Substitutions in a nanobody against an SRPBCC domain-containing protein

A glutamate on one of the target's loops was the most distinctive residue of this site, with two loops of the starting nanobody converging on it. Nearby lay hydrophobic strand residues and a helix bearing a glutamine. The target was an SRPBCC domain-containing protein from Gammaproteobacteria. All structures and outcomes here were computed by structure prediction, and none was tested experimentally.

Target sequence: MIRSNSSTDFESLQVRRFVPASPDCVFRAWTDPEELKKWWGPKGVNCQSVIIDLRVGGQYRIANELPDGSVLWISGTFEIIEKPHLLIYTWIVENESPTTERVEVRFTQLESGTEVVLTHTRIATQVLNEQHQQGWNGCLDGLVASFGNGGYA

Starting nanobody: QVQLQESGGGLVQAGGSLRLSCAASGRTLGIYSMGWFRKAPGKEREFVAAIRTGTGYTYYADSVKGRFAFSRDNAKNTVYLQMNSLKPEDTAVYYCVATERLYLFEIKEDDFDYWGQGTQVTVSS

In silico complex, binder last:
């Protein structure tokens, strides 16, 4: 009898944006609770609470109030913090998702701004991957717009 | 991959009650919500009620709040809709629905991947 290893066919995604701001500014948009609340979430979602303990092993928790009044908590733990160029953390939708996912955000200085490359891995299903892709595209469009004059919708 | 089977429809007098059942079979892992839509003659399909399978959070259309109650039996992969204080305007074909989508920002029929065949509920005046 051949025992197959538990095959975990995780999905992943990558999204990329140019932000007309320095890496320090864009990194702060991810790591300062008051800044994150300004761009977080698609239209119709109210970001009620952001808690960030910004250290390796520290935890974050973000409350997303959906239009039906329910609240989805996204939380995780920081694995790597290399300010202002790299942030790696885990991602769980509390009480809904059975798996822990992983997000890596790279902030690369360019001539007139920052290239943000976000990689989200360990996504359990193709449908969830599509939802995460859609969500990140919407959020990152908001991020770019929040930096004003250079932003292109 | 997921099949939904409704039961419990029928004819009832206004003010009466019915309990709808929906049994899910097949690959139910990864179903994040189950619920009900209804289609009345001359109207578009409309959302009635849903439950998140993870947390058990339930939510209802305004037109049925306080009269309908959602519950589930996880051992049987079955959800129930208790419909009380029924009105003639509740007359419709009721469809059980399920989705693999974790995030439901607006409750629209396109967000639900699986649909049952429907069960008729008729409320006479």
């Amino acid at each position: 009898m051949i025992r197959s290893n538990s095959s975990t066919d995780f999905e992943s995604l990558q999204v990329r944006r140019f932000v007309p701001a320095s890496p320090d500014c864009v990194f702060r948009a991810w790591t300062d609770p008051e800044e994150l609340k300004k761009w977080w979430g698609p239209k119709g979602v109210n970001c009620q609470s952001v808690i960030i303990d910004l250290r390796v092993g520290g935890q974050y928790r973000i409350a997303n109030e959906l239009p039906d009044g329910s609240v989805l908590w996204i939380s995780g733990t920081f694995e790597i913090i290399e300010k202002p160029h790299l942030l790696i953390y885990t991602w769980i939708v509390e009480n809904e998702s059975p798996t822990t996912e992983r997000v890596e955000v790279r902030f690369t200085q360019l001539e007139s701004g920052t290239e943000v490359v976000l990689t989200h891995t360990r996504i359990a299903t193709q449908v969830l991957n599509e939802q995460h892709q859609q969500g990140w595209n919407g959020c990152l469009d908001g991020l770019v717009a929040s930096f004003g004059n250079g932003g292109y919708a | 991959q997921v099949q939904l089977q409704e039961s419990g429809g029928g004819l009832v007098q206004a003010g009466g009650s019915l309990r709808l059942s929906c049994a899910a079979s097949g690959r139910t892992l990864g179903i994040y919500s189950m619920g009900w839509f209804r289609k009345a003659p001359g109207k578009e399909r409309e959302f009635v009620a849903a439950i998140r399978t993870g947390t058990g959070y339930t939510y209802y259309a305004d037109s049925v709040k306080g009269r309908f109650a959602f519950s589930r039996d996880n051992a049987k992969n079955t959800v129930y809709l208790q419909m009380n204080s029924l009105k003639p305007e509740d007359t419709a074909v009721y469809y059980c629905v399920a989705t693999e989508r974790l995030y439901l920002f607006e409750i629209k029929e396109d967000d639900f991947d699986y649909w049952g065949q429907g069960t008729q509920v008729t409320v006479s005046s």

Numbering runs sequentially along each chain, without an antibody scheme. That glutamate, target Glu96, initially met binder Arg52 and Thr55 from CDR2 and Leu102 from CDR3. Every substitution was in the binder, and each variant was made from and compared with the best design so far, the incumbent.

In the Tyr57→Phe + Leu102→Trp variant, the predicted interaction with the target was greatly weakened. Tyr57 in CDR2 had rested against target Ser70, while Leu102 had sat among target Val93, Glu96 and Leu128, with a backbone hydrogen bond to Gln131. The variant could not be placed reliably. Tryptophan may have been too bulky for the leucine's space, though the lost tyrosine hydroxyl could also have mattered.

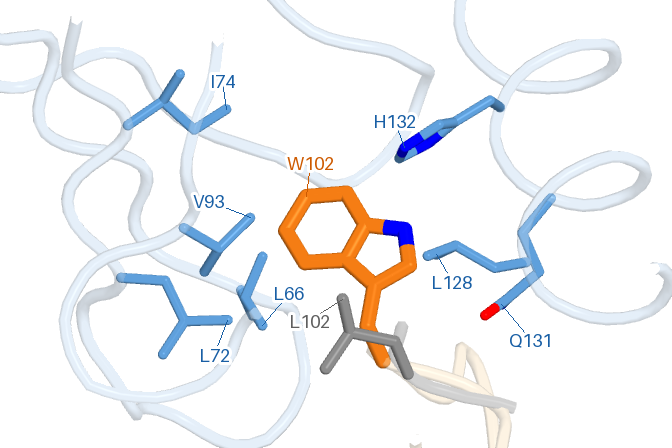
Leu102→Trp near target Val93, Leu128 and Gln131, with the old side chain gray, the new one orange and target residues blue. In every panel, a dashed line is a polar contact in that particular model; some don't hold up in repeat predictions, and the text doesn't count them.

With Gly30→Phe, recognition of the target was predicted to improve. The CDR1 glycine had made no consistent contact, whereas phenylalanine lay against target Pro98, Thr99, Ala124 and Thr125. Binder Leu29 also reached Pro98, and Tyr32 reached Glu96 and Ser97. The ring probably covered unused nonpolar surface on these loops and helped settle CDR1. This became the incumbent.

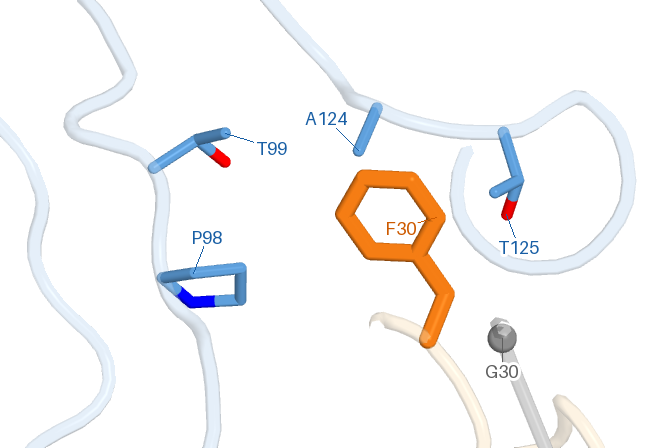
Gly30→Phe with target Pro98, Thr99, Ala124 and Thr125.

Following Leu102→Phe + Phe105→Ala, the binder was expected to bind much less tightly. Leu102 had held its place by target Val93 and Leu128, and Phe105 in CDR3 had touched target Val45 and Pro67. No dependable complex emerged. A rigid ring at 102 may have fitted poorly, but the pairing left the cause open.

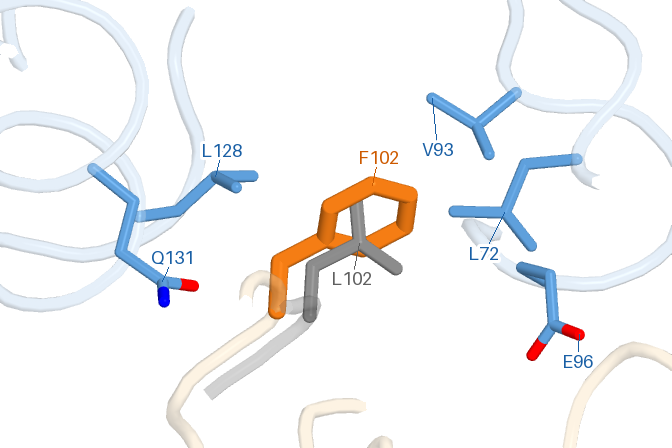
Leu102→Phe, laid onto the earlier design's pose, with target Val93, Glu96 and Leu128.

In silico, the Tyr32→Trp + Tyr103→Lys variant's affinity fell far below the incumbent's. Tyr32 had lain along target Glu96 and Ser97. Tyr103 in CDR3 had contacted target Leu72 and Gln131, hydrogen bonding to the latter through its backbone. The variant's position was uncertain. Putting a charge beside a leucine was plausibly costly, and so was enlarging residue 32.

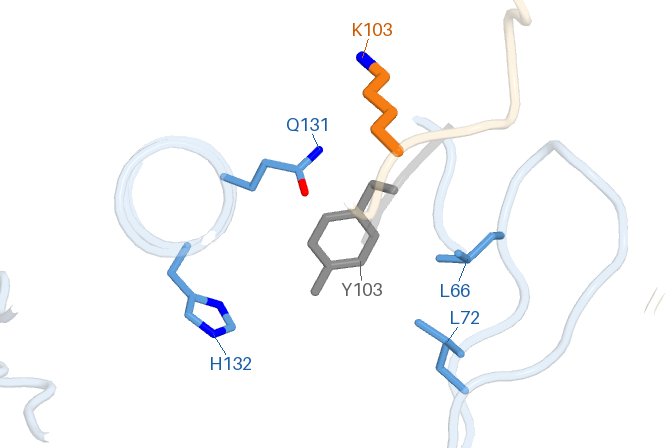
Tyr103→Lys, laid onto the earlier design's pose, with target Leu66, Leu72, Gln131 and His132.

Predicted binding after Tyr59→Asn + Arg101→Lys was better than the incumbent's. Asn59 in CDR2 only grazed target Asp68, as the tyrosine had, and Lys101 in CDR3 kept both the positive charge and the contacts with target Val127 and Gln131. Elsewhere, binder Phe105 gained target Leu66 and binder Phe30 lost target Pro98. These shifts did not explain the improvement, and neither substitution could be credited alone. Both were carried forward.

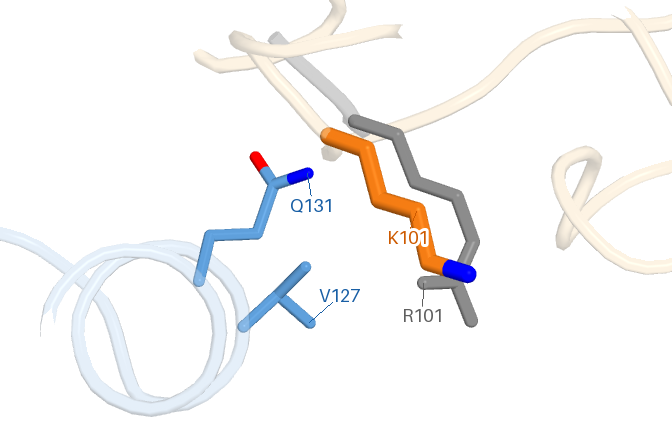
Arg101→Lys with target Val127 and Gln131.

In the Tyr32→Glu + Thr55→His variant, the modelled interaction was far weaker. Glu32 replaced a ring resting on target Glu96 with a negative charge close to it, which probably caused repulsion. Thr55 had touched target Asn95 and hydrogen bonded to Glu96. His55 still met Glu96, bonding through the backbone, but no longer touched Asn95. CDR3 contacts shifted too, with Tyr103 trading target Leu128 for Leu66.

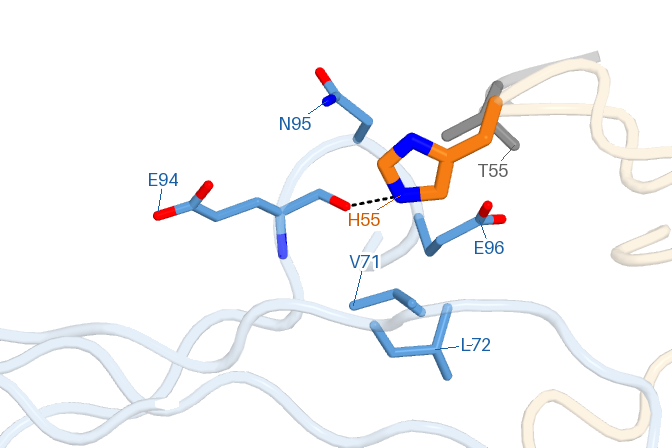
Thr55→His with target Asn95 and Glu96.

With Thr55→Lys + Leu102→Phe, recognition was predicted to deteriorate sharply. Both original residues had contacted target Glu96, and the variant had no trustworthy placement. Lysine might seem a natural partner for a glutamate, but its long chain may not have suited the threonine's close approach. Phenylalanine at 102 was an equally good suspect, having appeared in an earlier large decline.

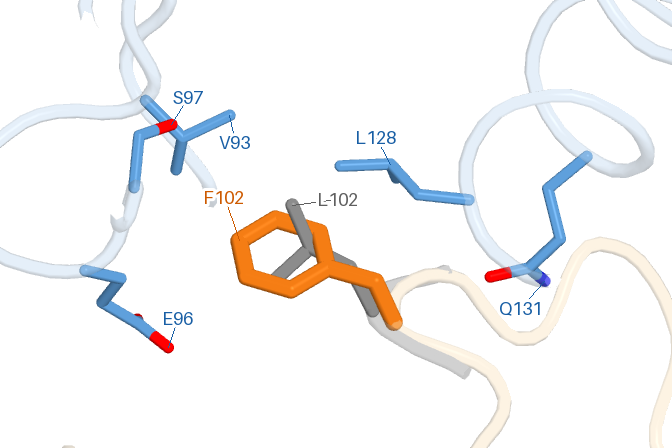
Leu102→Phe with target Val93, Glu96, Ser97, Leu128 and Gln131.

Following Arg52→Glu + Tyr57→Pro, the binder was expected to hold the target far more loosely. Arg52 had lain against target Glu96, while Tyr57 had touched target Ser70 and hydrogen bonded to the backbone of Asp68. No convincing arrangement remained. Reversing the charge in this acidic neighborhood was probably unfavorable, and proline both removed the tyrosine side chain and could have distorted CDR2.

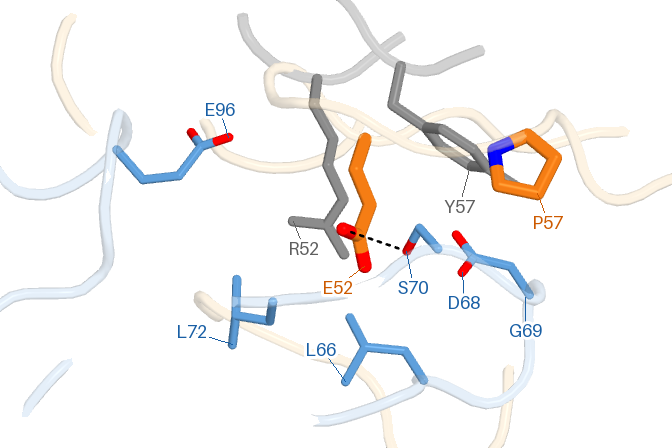
Arg52→Glu + Tyr57→Pro with target Asp68, Gly69, Ser70 and Glu96.

In silico, the Thr55→Ser + Phe105→Gly variant's affinity improved over the incumbent's. Ser55 kept a hydrogen bond to target Glu96 and formed a backbone-to-backbone bond with Asn95. Gly105 gave up the ring's contacts with target Pro42, Val45 and Leu66, merely brushing Pro67 and Asp68. Along CDR2, Arg52 reached target Ser70, Tyr57 moved its bond from the backbone of Asp68 to that of Gly69, and Asn59 bonded to the Asp68 backbone. Losing threonine's methyl may have let the loop seat better, although this variant could not separate the substitutions. It became the incumbent.

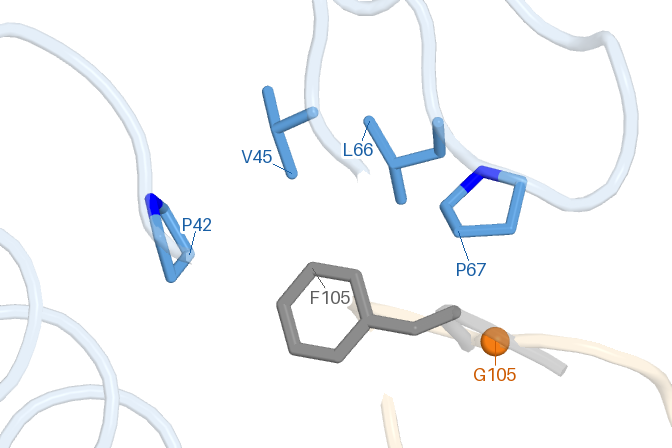
Phe105→Gly with target Pro42, Val45, Leu66 and Pro67.

Computed binding after Tyr103→Ser was much worse than the incumbent's. The tyrosine had spanned target Leu66, Leu72, Leu128, Gln131 and His132, and without it the binder could not be positioned with any certainty. Serine offered a hydroxyl and could in principle keep the backbone bond to Gln131, so the missing piece was probably the ring bridging strands and helix.

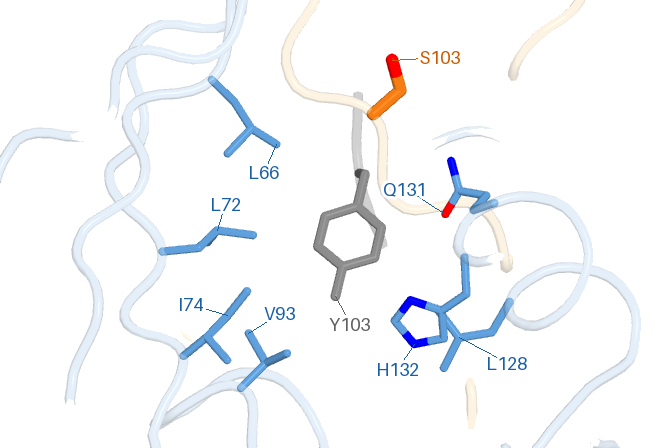
Tyr103→Ser, laid onto the earlier design's pose, with target Leu66, Leu72, Leu128, Gln131 and His132.

In the Ser55→Gly variant, the predicted interaction was severely weakened. Serine had hydrogen bonded to target Glu96 and the Asn95 backbone, and glycine yielded no reliable complex. Removing the hydroxyl and adding flexibility may both have hurt. Together with threonine, histidine and lysine, this suggested that the position wanted a short hydroxyl side chain, with smallness alone being insufficient.

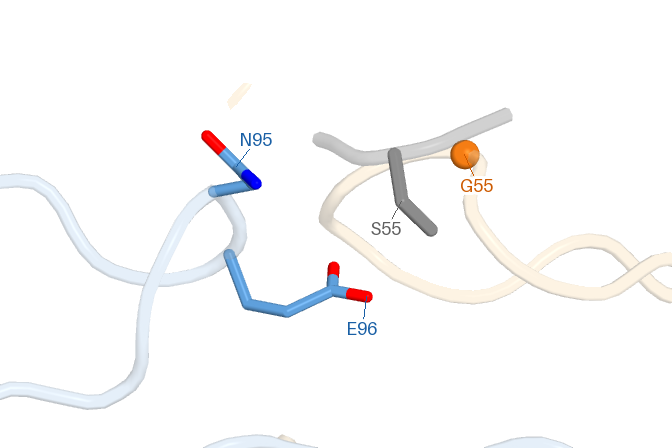
Ser55→Gly, laid onto the earlier design's pose, with target Asn95 and Glu96.

With Gly105→Phe, recognition was predicted to continue essentially unaltered. The restored ring again covered target Pro42, Val45, Leu66 and Pro67. Meanwhile, binder Arg52 exchanged its salt bridge with target Asp68 for one with Glu96 and lost Ser70, and binder Leu29 left target Pro98. The extra coverage brought no net benefit, which pointed to Ser55 as the likelier source of the earlier gain. Gly105 stayed.

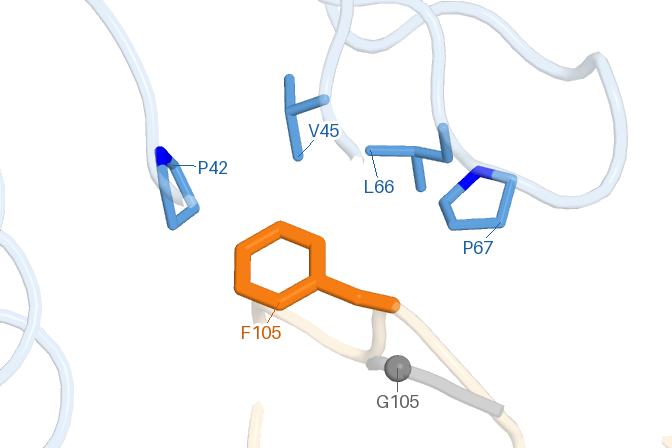
Gly105→Phe with target Pro42, Val45, Leu66 and Pro67.

Following Tyr103→Lys, the binder was expected to bind far less tightly. The ring had lain against target Leu66, Leu72 and Leu128, and the variant had no well-defined position. Made alone this time, lysine was enough for a large decline. A long, flexible chain with a charged tip apparently could not replace a flat ring among these leucines.

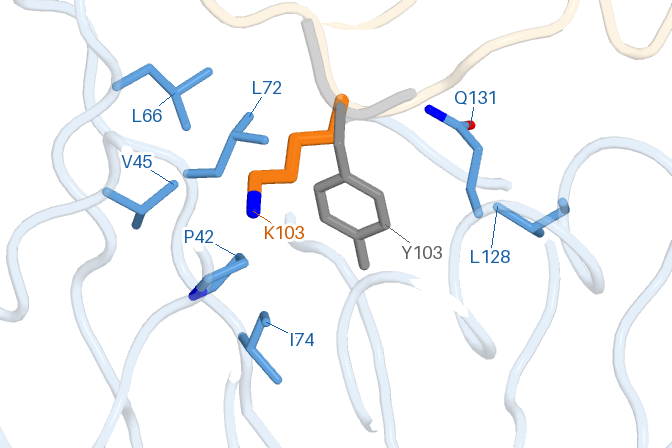
Tyr103→Lys with target Leu66, Leu72, Leu128 and Gln131.

In silico, the Leu102→Tyr + Tyr103→Val variant's affinity declined steeply relative to the incumbent's. The original pair had shared target Leu128, and each had a backbone bond to Gln131. Moving the aromatic ring one position earlier left no credible binding geometry. The two spaces seemed to need different shapes, with valine perhaps too short at 103 and tyrosine too large at 102.

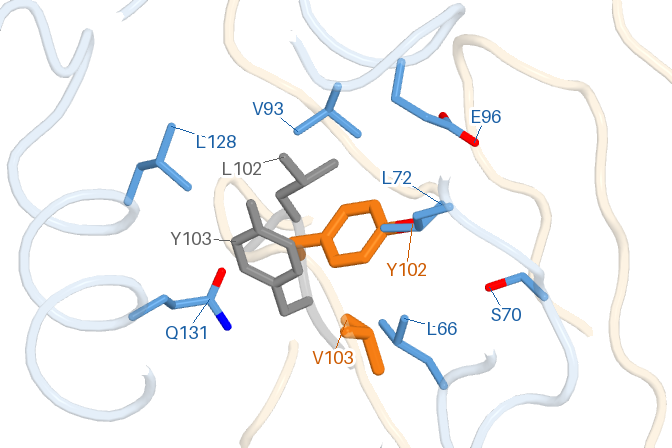
Leu102→Tyr + Tyr103→Val, laid onto the earlier design's pose, with target Leu72, Val93, Leu128 and Gln131.

Predicted binding after Leu104→Pro was far worse than the incumbent's. The CDR3 leucine had touched target Asp68, whereas proline made no lasting contact. Binder Arg52 gained a salt bridge to target Glu96 but lost Ser70, Tyr57 lost its bond to target Gly69, and Leu29 lost target Pro98. The drop seemed large for these changes, so proline may also have strained the backbone beside Tyr103.

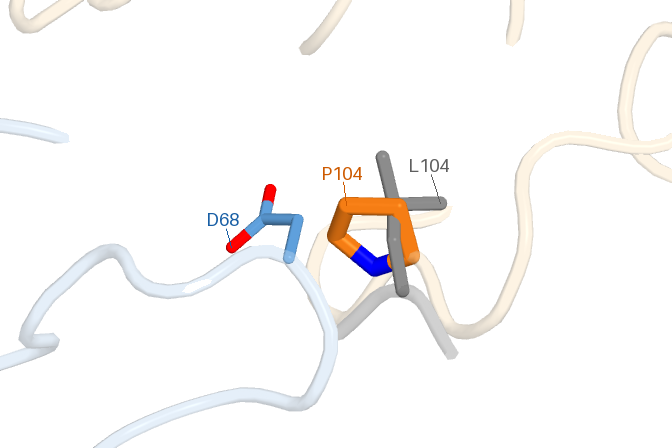
Leu104→Pro with target Asp68.

In the Glu100→Asp + Gly105→Leu variant, the modelled interaction was roughly preserved. The shorter acid in CDR3 still touched target Val127, and Leu105 rested on target Pro67, which glycine had only skimmed. Binder Tyr103 gained a hydrogen bond to target Trp91 and Arg52 a salt bridge to Glu96, while CDR1 lost some contact with Pro98 and Thr99. Gains and losses apparently balanced, and the incumbent was kept.

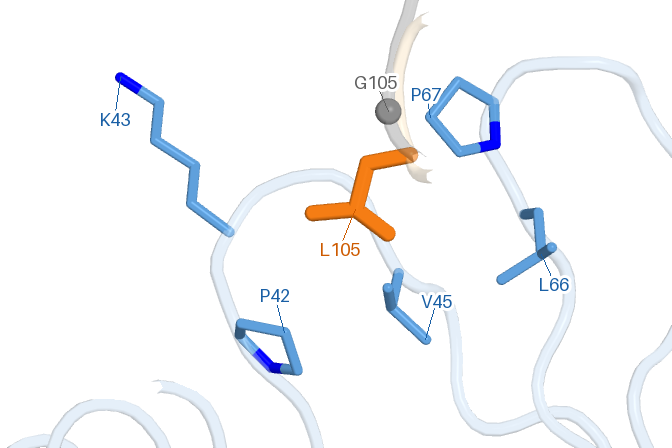
Gly105→Leu with target Pro42, Val45, Leu66 and Pro67.

The best design overall carried Gly30→Phe + Thr55→Ser + Tyr59→Asn + Arg101→Lys + Phe105→Gly. It was predicted to bind far better than the starting nanobody, with a confidently modelled interface.

Final nanobody: QVQLQESGGGLVQAGGSLRLSCAASGRTLFIYSMGWFRKAPGKEREFVAAIRTGSGYTNYADSVKGRFAFSRDNAKNTVYLQMNSLKPEDTAVYYCVATEKLYLGEIKEDDFDYWGQGTQVTVSS

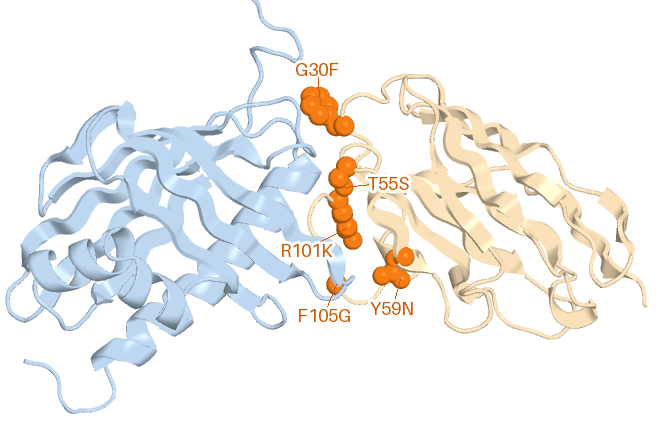
The whole final complex, with the target pale blue, the binder pale orange and side chains that differ from the start as orange spheres.

The predictions favored a binder anchored by CDR3, with Tyr103 spread across target Leu66, Leu72 and Leu128, Leu102 beside target Val93, and both backbones bonded to Gln131. They also favored an aromatic ring at binder position 30 over the target's Pro98 and Ala124 loops, and a short hydroxyl side chain at 55, preferably serine, against Asn95 and Glu96. Binder Arg52 and Tyr57 ran along the target's Asp68 to Ser70 stretch, supported by Asn59. Position 105 accepted glycine, phenylalanine or leucine, and like-charged replacements at 100 and 101 were tolerated.

The clearest things to avoid were serine or lysine at 103, glycine at 55 and proline at 104, each of which sharply lowered predicted binding on its own. Aromatics at 102 and acids at 32 or 52, near target Glu96, also looked unfavorable, though they were only ever tried alongside another substitution.